# Residue edits in a nanobody designed against a YVTN family beta-propeller protein

The target was a 40-residue YVTN family beta-propeller repeat-containing protein from Methylobacterium.

Target sequence: MTNFVGDKITLVDTATDKPTGEIAGFDKLRAISVTKDGKTIYAANSGRDAIRVVDVPEGKVVAEIPVGKDPYGAALTSDGKFVYSGNLKDNTLSVIDISTRKVVATVTGLNEPRKAIVFSPDGTKTYALNRDLSVAVVDRASNAVVSLMKP

Starting nanobody, numbered sequentially rather than by an antibody scheme: EVQLVESGGGLVQPGGSLRLSCAASGRITNLLAMGWYRQAPGKGRELVAGITTADDETGYADSVKGRFTISRDNAKNTLYLQMNSLRPEDTAVYYCAFLGIPSSPPLESESFYWGQGTLVTVSS

Here is the predicted structure of the unmutated complex.
């Protein structure tokens, strides 16, 4: 189990509910995703315009993946193969292949995307919440915004 | 069926305060965000404040920053708007909205649930 406050991540043993470590040195940490096995964290570090990769057993940052400006979201896909980062100041999403730790696509046409990124049950769409509460519907195959849901 | 019911509107003097509530009944799947919108006579509906369900991140229109506070009670499916230092230009019908992501495409028209609105009048 993990939790974070601004510039650090706290690791917690779920069996004891006791802290087991901290990882510091983040600059404006906005969001994290944790793999199903609990061993890897992807952290949206907006102050560095990057997603940082944390190895939980070793308790340290093991990679930094440049993305767009001011990343707020860090959403791991259900199949565990990709991380989406919502880049608030660039109006983009970065699609990161976790096996290579590289951005493989940049989705344009967002409007200050926020932290909330969710995926359709059939795995074909990504829904990204914008600051104005509109939702970009992204086709995962083409990496394009195919509609914008507005109030 | 989902129903949203606003309450807490009324007549208040400039500088006064009101607290709006929005109670939801029914089940909303995949709820992403909630917000307060307002519509003054002869004007379009505008976002006043929003809150996300995943991490309670808030956002405000510039005209209300520092004066209005959005919050929610997750256990009761209730959204609040605390409005302080009210001004005559805050006069409007206030609506709450809940944004749910559809479970199957294409459902963009089914993404927002709206209340009936509650009138806030700020006058001396």
């Amino acid at each position: 189990m993990t939790n974070f406050v601004g510039d650090k991540i706290t690791l917690v043993d779920t069996a004891t509910d006791k802290p087991t470590g901290e990882i510091a040195g983040f600059d404006k940490l906005r969001a994290i995703s944790v793999t199903k096995d609990g061993k890897t964290i992807y952290a949206a570090n907006s102050g560095r315009d990057a997603i940082r990769v944390v190895d939980v057993p070793e308790g340290k940052v093991v990679a930094e993946i440049p993305v767009g400006k001011d990343p707020y979201g860090a959403a791991l896909t259900s199949d565990g193969k990709f991380v989406y980062s919502g880049n608030l100041k660039d109006n983009t999403l970065s699609v990161i292949d976790i096996s290579t730790r590289k951005v493989v696509a940049t989705v344009t046409g967002l409007n200050e995307p926020r932290k909330a990124i969710v995926f359709s049950p059939d795995g074909t769409k990504t829904y990204a919440l914008n600051r104005d509460l509109s939702v970009a519907v992204v086709d995962r195959a083409s990496n394009a915004v195919v509609s914008l849901m507005k109030p | 069926e989902v129903q949203l019911v606003e309450s807490g509107g009324g007549l208040v003097q400039p500088g006064g305060s009101l607290r709006l509530s929005c109670a939801a009944s029914g089940r909303i799947t995949n709820l992403l965000a909630m917000g307060w919108y307002r519509q003054a006579p002869g004007k379009g509906r505008e976002l006043v404040a929003g809150i996300t369900t995943a991490d309670d991140e808030t956002g405000y229109a510039d005209s209300v920053k520092g004066r209005f506070t959005i919050s929610r009670d997750n256990a009761k499916n209730t959204l609040y708007l605390q409005m302080n230092s009210l001004r005559p230009e805050d006069t409007a019908v206030y609506y709450c909205a809940f944004l749910g992501i559809p479970s199957s495409p294409p459902l963009e028209s089914e993404s927002f649930y709206w209340g009936q609105g509650t009138l806030v009048t700020v006058s001396s």

All structures and binding outcomes described here were computational predictions, not measurements.

## 1. Leu32→Lys

The CDR1 edit Leu32→Lys was predicted to be deleterious. Leucine had rested against the target's Val118 and Val135, whereas the variant could not be placed reliably. A charged side chain probably suited this nonpolar strand surface poorly, and the starting design remained the current lead.

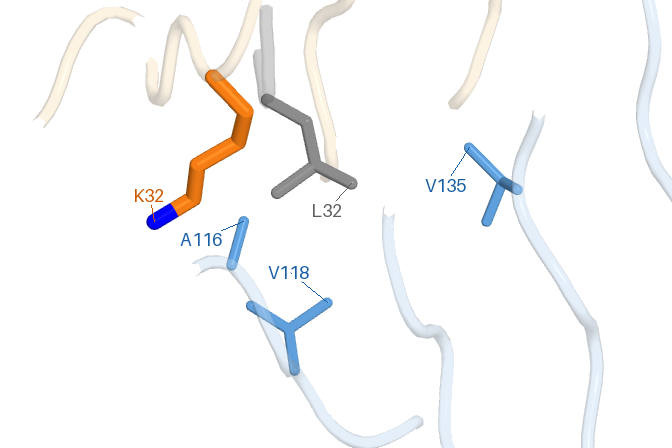
Leu32→Lys, with the old side chain in gray, the new one in orange, and target Ala116, Val118 and Val135 in blue. Dashes in these pictures mark polar contacts in a single prediction; the text goes by what most predictions agree on, which may be fewer bonds.

## 2. Phe112→Trp

In CDR3, Phe112→Trp was predicted to be neutral and was not kept. Phenylalanine had lain along target Met149, Lys150 and Pro151, while tryptophan met only Pro151, so the larger ring brought no broader contact.

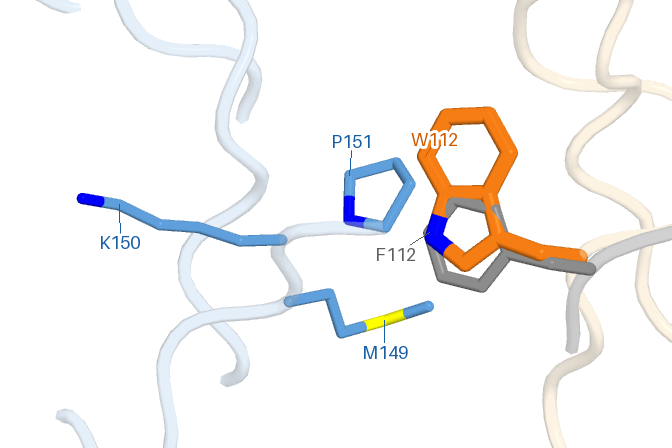
Phe112→Trp beside target Met149, Lys150 and Pro151, with the old binder superposed on the new pose.

## 3. Glu57→Ala and Ile101→Thr

Together, Glu57→Ala in CDR2 and Ile101→Thr in CDR3 were disfavored by the calculation and discarded. Glutamate had formed a salt bridge with target Arg114, and isoleucine had contacted target Tyr127. No dependable binding mode emerged for the variant, and either smaller side chain could have been responsible.

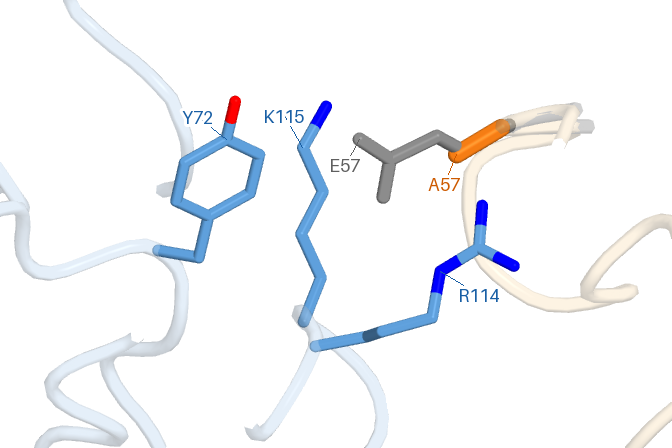
Glu57→Ala near target Tyr72, Arg114 and Lys115, with the variant superposed on the earlier pose.

## 4. Ser111→Thr and Phe112→Pro

The CDR3 pair Ser111→Thr and Phe112→Pro left predicted binding about the same and was not adopted. Threonine engaged target Met149, which serine had only grazed, while proline lost Met149 but retained target Lys150 and Pro151. The gain and loss may have cancelled.

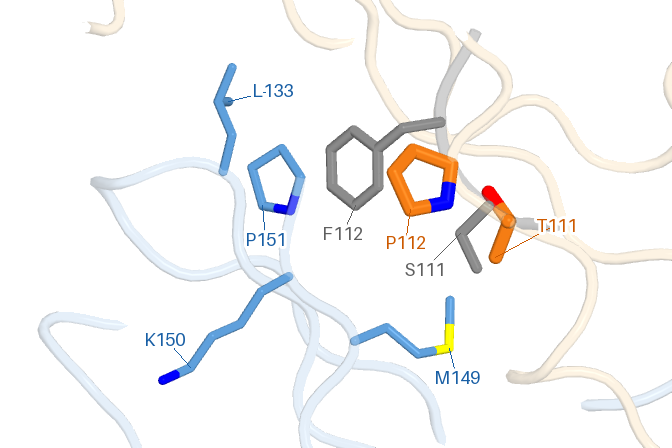
Ser111→Thr and Phe112→Pro with target Leu133, Met149, Lys150 and Pro151.

## 5. Ser111→Tyr

Ser111→Tyr was predicted to be neutral, leaving the current lead unchanged. The ring made fuller contact with target Met149 than serine had, but covering more of the methionine from this position apparently offered little.

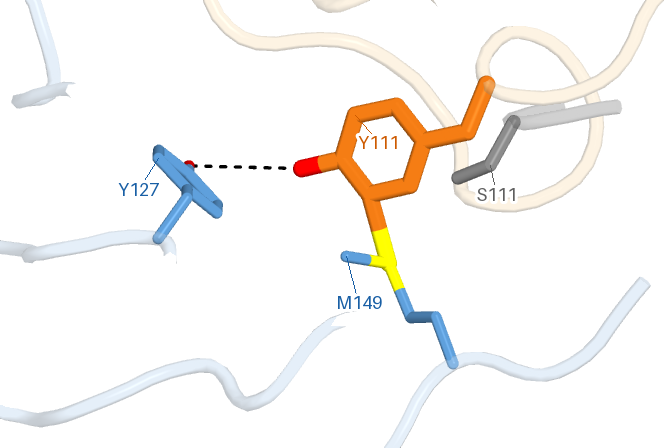
Ser111→Tyr beside target Tyr127 and Met149.

## 6. Pro105→Arg and Phe112→Tyr

With Pro105→Arg and Phe112→Tyr in CDR3, the nanobody was predicted to bind more tightly and became the current lead. Tyrosine preserved the ring's contacts with target Met149, Lys150 and Pro151 and added hydrogen bonds to the target backbone at Leu133 and Met149. Arginine only brushed target Pro121 and Tyr127, where proline had made no consistent contact.

A tyrosine hydroxyl can both donate and accept a hydrogen bond, making it the likelier source of the gain, although neither edit was tested alone.

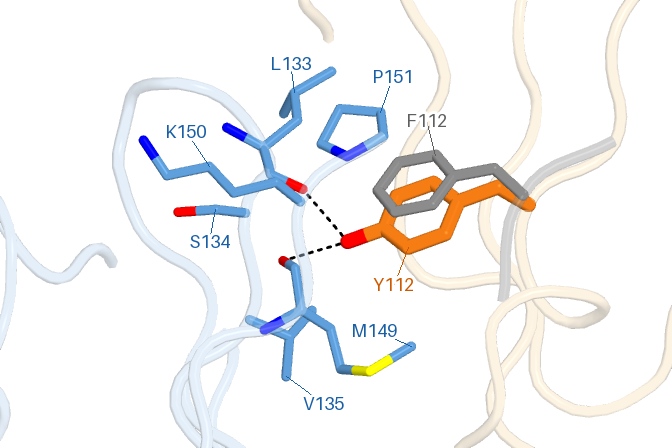
Phe112→Tyr among target Leu133, Met149, Lys150 and Pro151.

## 7. Leu32→Arg and Tyr112→Asn

Leu32→Arg combined with Tyr112→Asn was predicted to be strongly deleterious and was rejected. In the current lead, leucine contacted target Ala116 and Leu129, while tyrosine supplied ring packing and hydrogen bonds to the target backbone. The variant's placement was uncertain, perhaps because it both charged a nonpolar contact and removed the reach of the ring.

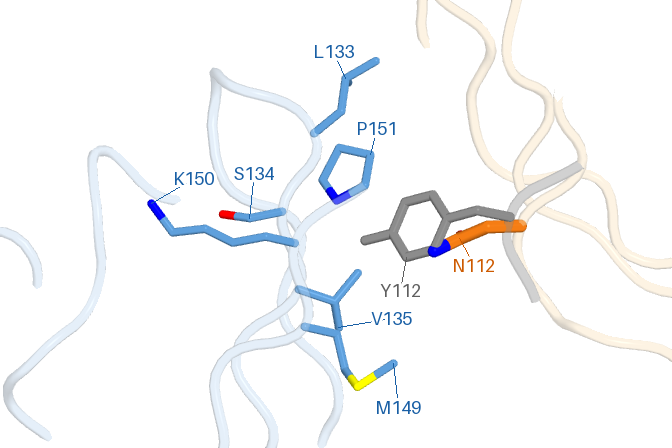
Tyr112→Asn superposed on the earlier pose, near target Leu133, Met149 and Pro151.

## 8. Ala33→Ser and Leu107→Tyr

Ala33→Ser in CDR1 and Leu107→Tyr in CDR3 were, as a pair, heavily disfavored by the calculation and dropped. Alanine had touched target Leu129. Leucine had nestled among target Tyr127, Val135 and Met149, with its backbone hydrogen-bonded to Tyr127. No trustworthy complex was obtained, which could reflect added polarity at binder position 33, a bulky ring at 107, or both.

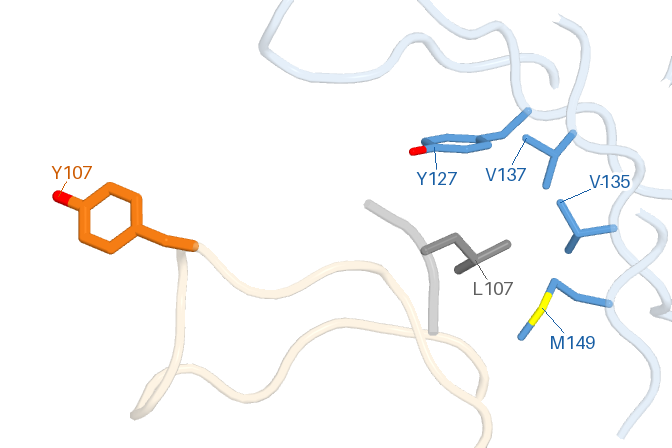
Leu107→Tyr superposed on the earlier pose, with target Tyr127, Val135, Val137 and Met149.

## 9. Asp55→Glu

The CDR2 edit Asp55→Glu was predicted to be neutral and was not retained. The longer acid kept the salt bridge to target Lys115 but no longer packed against it, suggesting that the charge pairing sufficed in this setting.

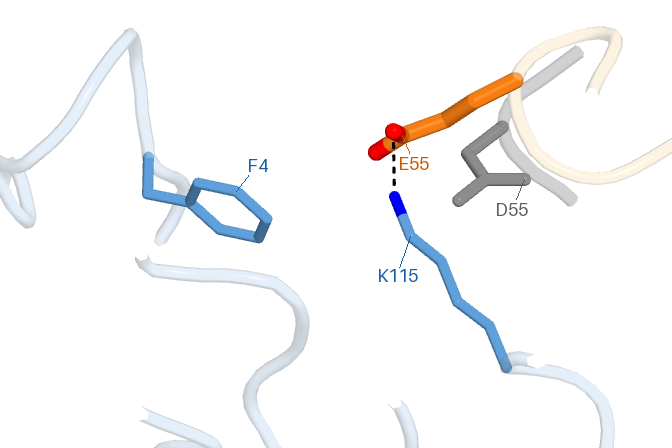
Asp55→Glu with target Phe4 and Lys115.

## 10. Leu107→Met

Leu107→Met made no appreciable difference to predicted binding, so leucine stayed. Methionine reproduced the backbone hydrogen bond to target Tyr127 and the packing with target Tyr127, Val135 and Met149, as might be expected of a flexible nonpolar residue of similar size.

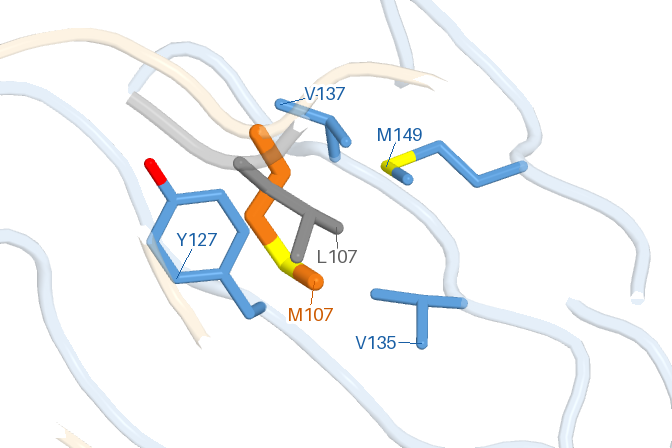
Leu107→Met among target Tyr127, Val135, Val137 and Met149.

## 11. Glu108→Thr

Glu108→Thr in CDR3 was predicted to be beneficial and entered the current lead. Both residues made only glancing contact with target Met149, so the contacts did not explain the gain. Removing a charge or restricting the loop with a branched side chain may have contributed.

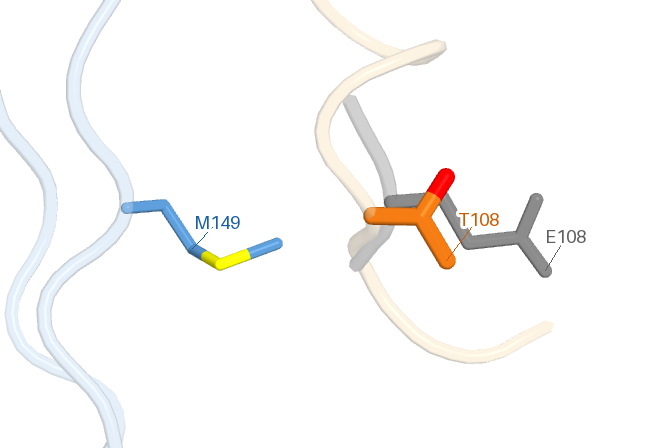
Glu108→Thr near target Met149.

## 12. Ser109→Phe

After the neighboring edit Ser109→Phe, the nanobody was predicted to bind more weakly, and serine was kept. Phenylalanine lay against target Met149, which serine had scarcely reached. The added contact did not account for the loss, although a bulky residue might have disturbed CDR3.

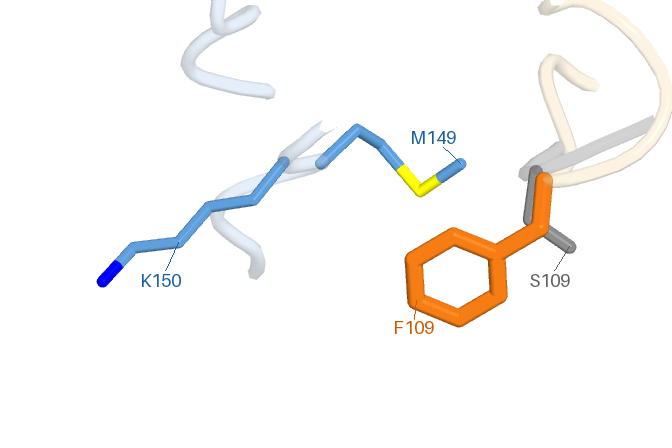
Ser109→Phe beside target Met149 and Lys150.

## 13. Glu57→Tyr

Glu57→Tyr was strongly favored by the calculation and carried forward. Tyrosine gave up the salt bridge to target Arg114 but still packed against it and also reached target Arg131. Nearby, binder Thr52, Ala54 and Asp55 gained contacts with target Leu129, Lys115 and Arg114, respectively.

Aromatic rings can lie against the flat guanidinium group and aliphatic stem of arginine. Such packing, with a more closely seated CDR2, seemed to outweigh the lost charge pair.

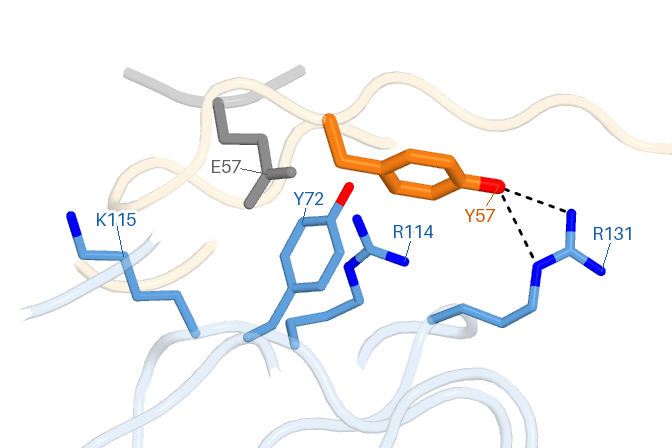
Glu57→Tyr with target Tyr72, Arg114, Lys115 and Arg131.

## 14. Thr52→Tyr and Leu107→Met

Thr52→Tyr in CDR2, paired with Leu107→Met, was predicted to be highly deleterious and was rejected. Methionine preserved leucine's contacts. Tyrosine kept target Arg114 but exchanged target Leu129 for Arg131 and Leu133, hydrogen-bonding to the Arg131 backbone. Meanwhile, binder Ala33 lost target Leu129, and binder Asp55 lost its packing with target Arg114 and its hydrogen bond to the Lys115 backbone. The ring may have displaced its neighbors.

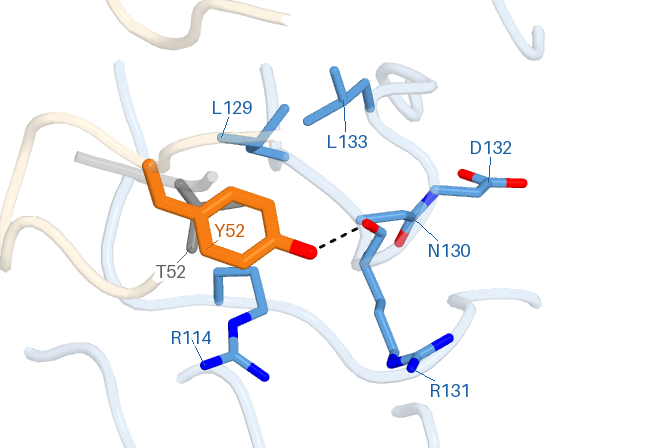
Thr52→Tyr among target Arg114, Leu129, Arg131, Asp132 and Leu133.

## 15. Thr52→Tyr and Ser109→Leu

A variant bearing Thr52→Tyr and Ser109→Leu was predicted to bind far more weakly and was set aside. Tyrosine made the same new contacts while retaining target Leu129, and leucine engaged target Met149. Binder Tyr37 gained contact with target Leu133, and the backbone of binder Tyr60 hydrogen-bonded to target Arg131. However, binder Ala33, Ala54 and Ile101 parted from target Leu129, Lys115 and Tyr127, respectively, suggesting that the new interactions came at the expense of the wider fit.

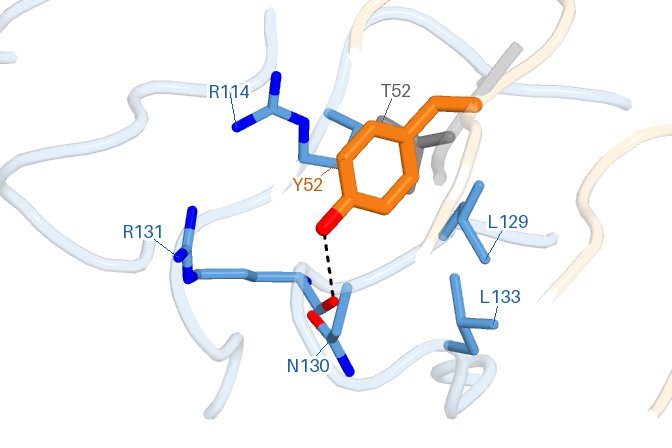
Thr52→Tyr beside target Arg114, Leu129, Arg131 and Leu133.

## 16. Ser104→Asp and Leu107→Met

The CDR3 edits Ser104→Asp and Leu107→Met were jointly predicted to be neutral, and neither was kept. Aspartate, like serine, only skimmed target Pro121, and methionine again matched leucine's contacts. Binder Pro106 lost contact with target Pro121 without evident cost.

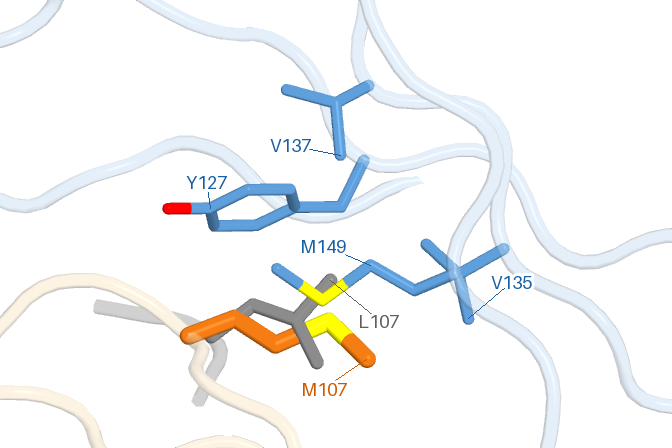
Leu107→Met against target Tyr127, Val135, Val137 and Met149.

## 17. Thr52→Tyr

Made alone, Thr52→Tyr was strongly disfavored by the calculation, and the current lead stood. Tyrosine again traded target Leu129 for Arg131 and Leu133 and bonded to the Arg131 backbone, while binder Pro106 lost target Pro121. This step showed that the edit sufficed for a large predicted loss. The contacts forfeited varied among the Tyr52 variants, but all were consistent with a ring too large for threonine's place.

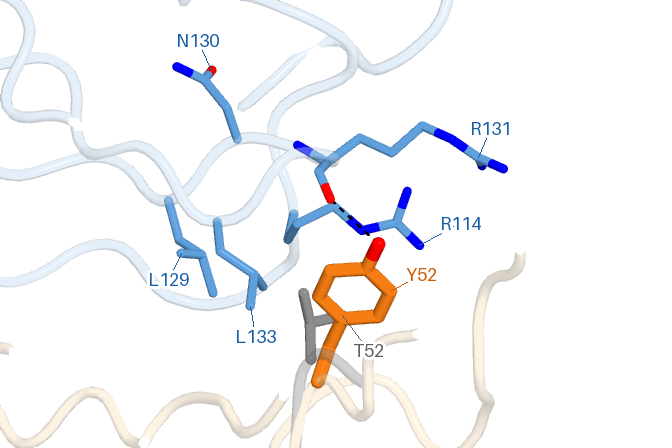
Thr52→Tyr with target Arg114, Leu129, Asn130, Arg131 and Leu133.

## 18. Asp55→Glu

Repeated on the current lead, Asp55→Glu was predicted to be deleterious and was not adopted. Both acids contacted target Tyr72, Arg114 and Lys115, with a salt bridge to Arg114 and a hydrogen bond to the Lys115 backbone. However, binder Thr52 lost target Arg114, and binder Pro106 lost target Pro121. The extra methylene, tolerated in step 9, was perhaps harder to accommodate once CDR2 was more closely engaged.

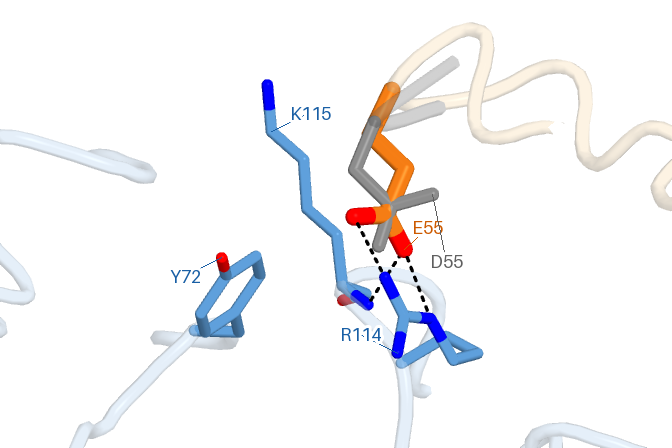
Asp55→Glu beside target Tyr72, Arg114 and Lys115.

## The final design and the target's preferences

The best design arose in step 13 and carried Glu57→Tyr, Pro105→Arg, Glu108→Thr and Phe112→Tyr. It was predicted to bind far more tightly than the starting nanobody, with a confidently modelled interface.

Final sequence: EVQLVESGGGLVQPGGSLRLSCAASGRITNLLAMGWYRQAPGKGRELVAGITTADDYTGYADSVKGRFTISRDNAKNTLYLQMNSLRPEDTAVYYCAFLGIPSSRPLTSESYYWGQGTLVTVSS

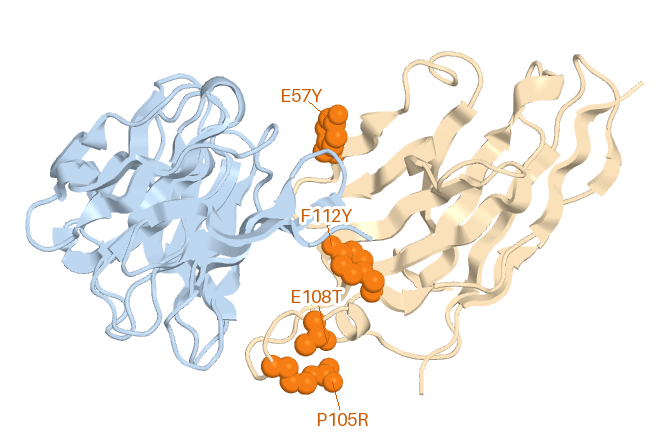
The final complex, with the target in pale blue, the binder in pale orange and side chains differing from the start as orange spheres.

On the target's nonpolar strands, the predictions favored keeping aliphatic binder residues: Leu32, Ala33, Ile101 and leucine or methionine at 107. Lysine at 32 was disfavored alone, whereas the evidence against Ser33, Thr101 and Tyr107 came from paired edits. Near the target's C terminus, the preferred design used Tyr112 to combine ring packing with hydrogen bonds to the target backbone, although its benefit was never separated from that of binder Arg105. Framework Tyr37, Leu47 and Trp114 also made contact but were not varied.

At the basic patch of target Arg114, Lys115 and Arg131, the predictions favored a binder with tyrosine at 57, the shorter acid at 55 and compact threonine at 52. Threonine was also preferred to glutamate at binder position 108, for unclear reasons. The calculation argued against tyrosine at 52 and phenylalanine at 109, where extra local contact accompanied weaker predicted binding.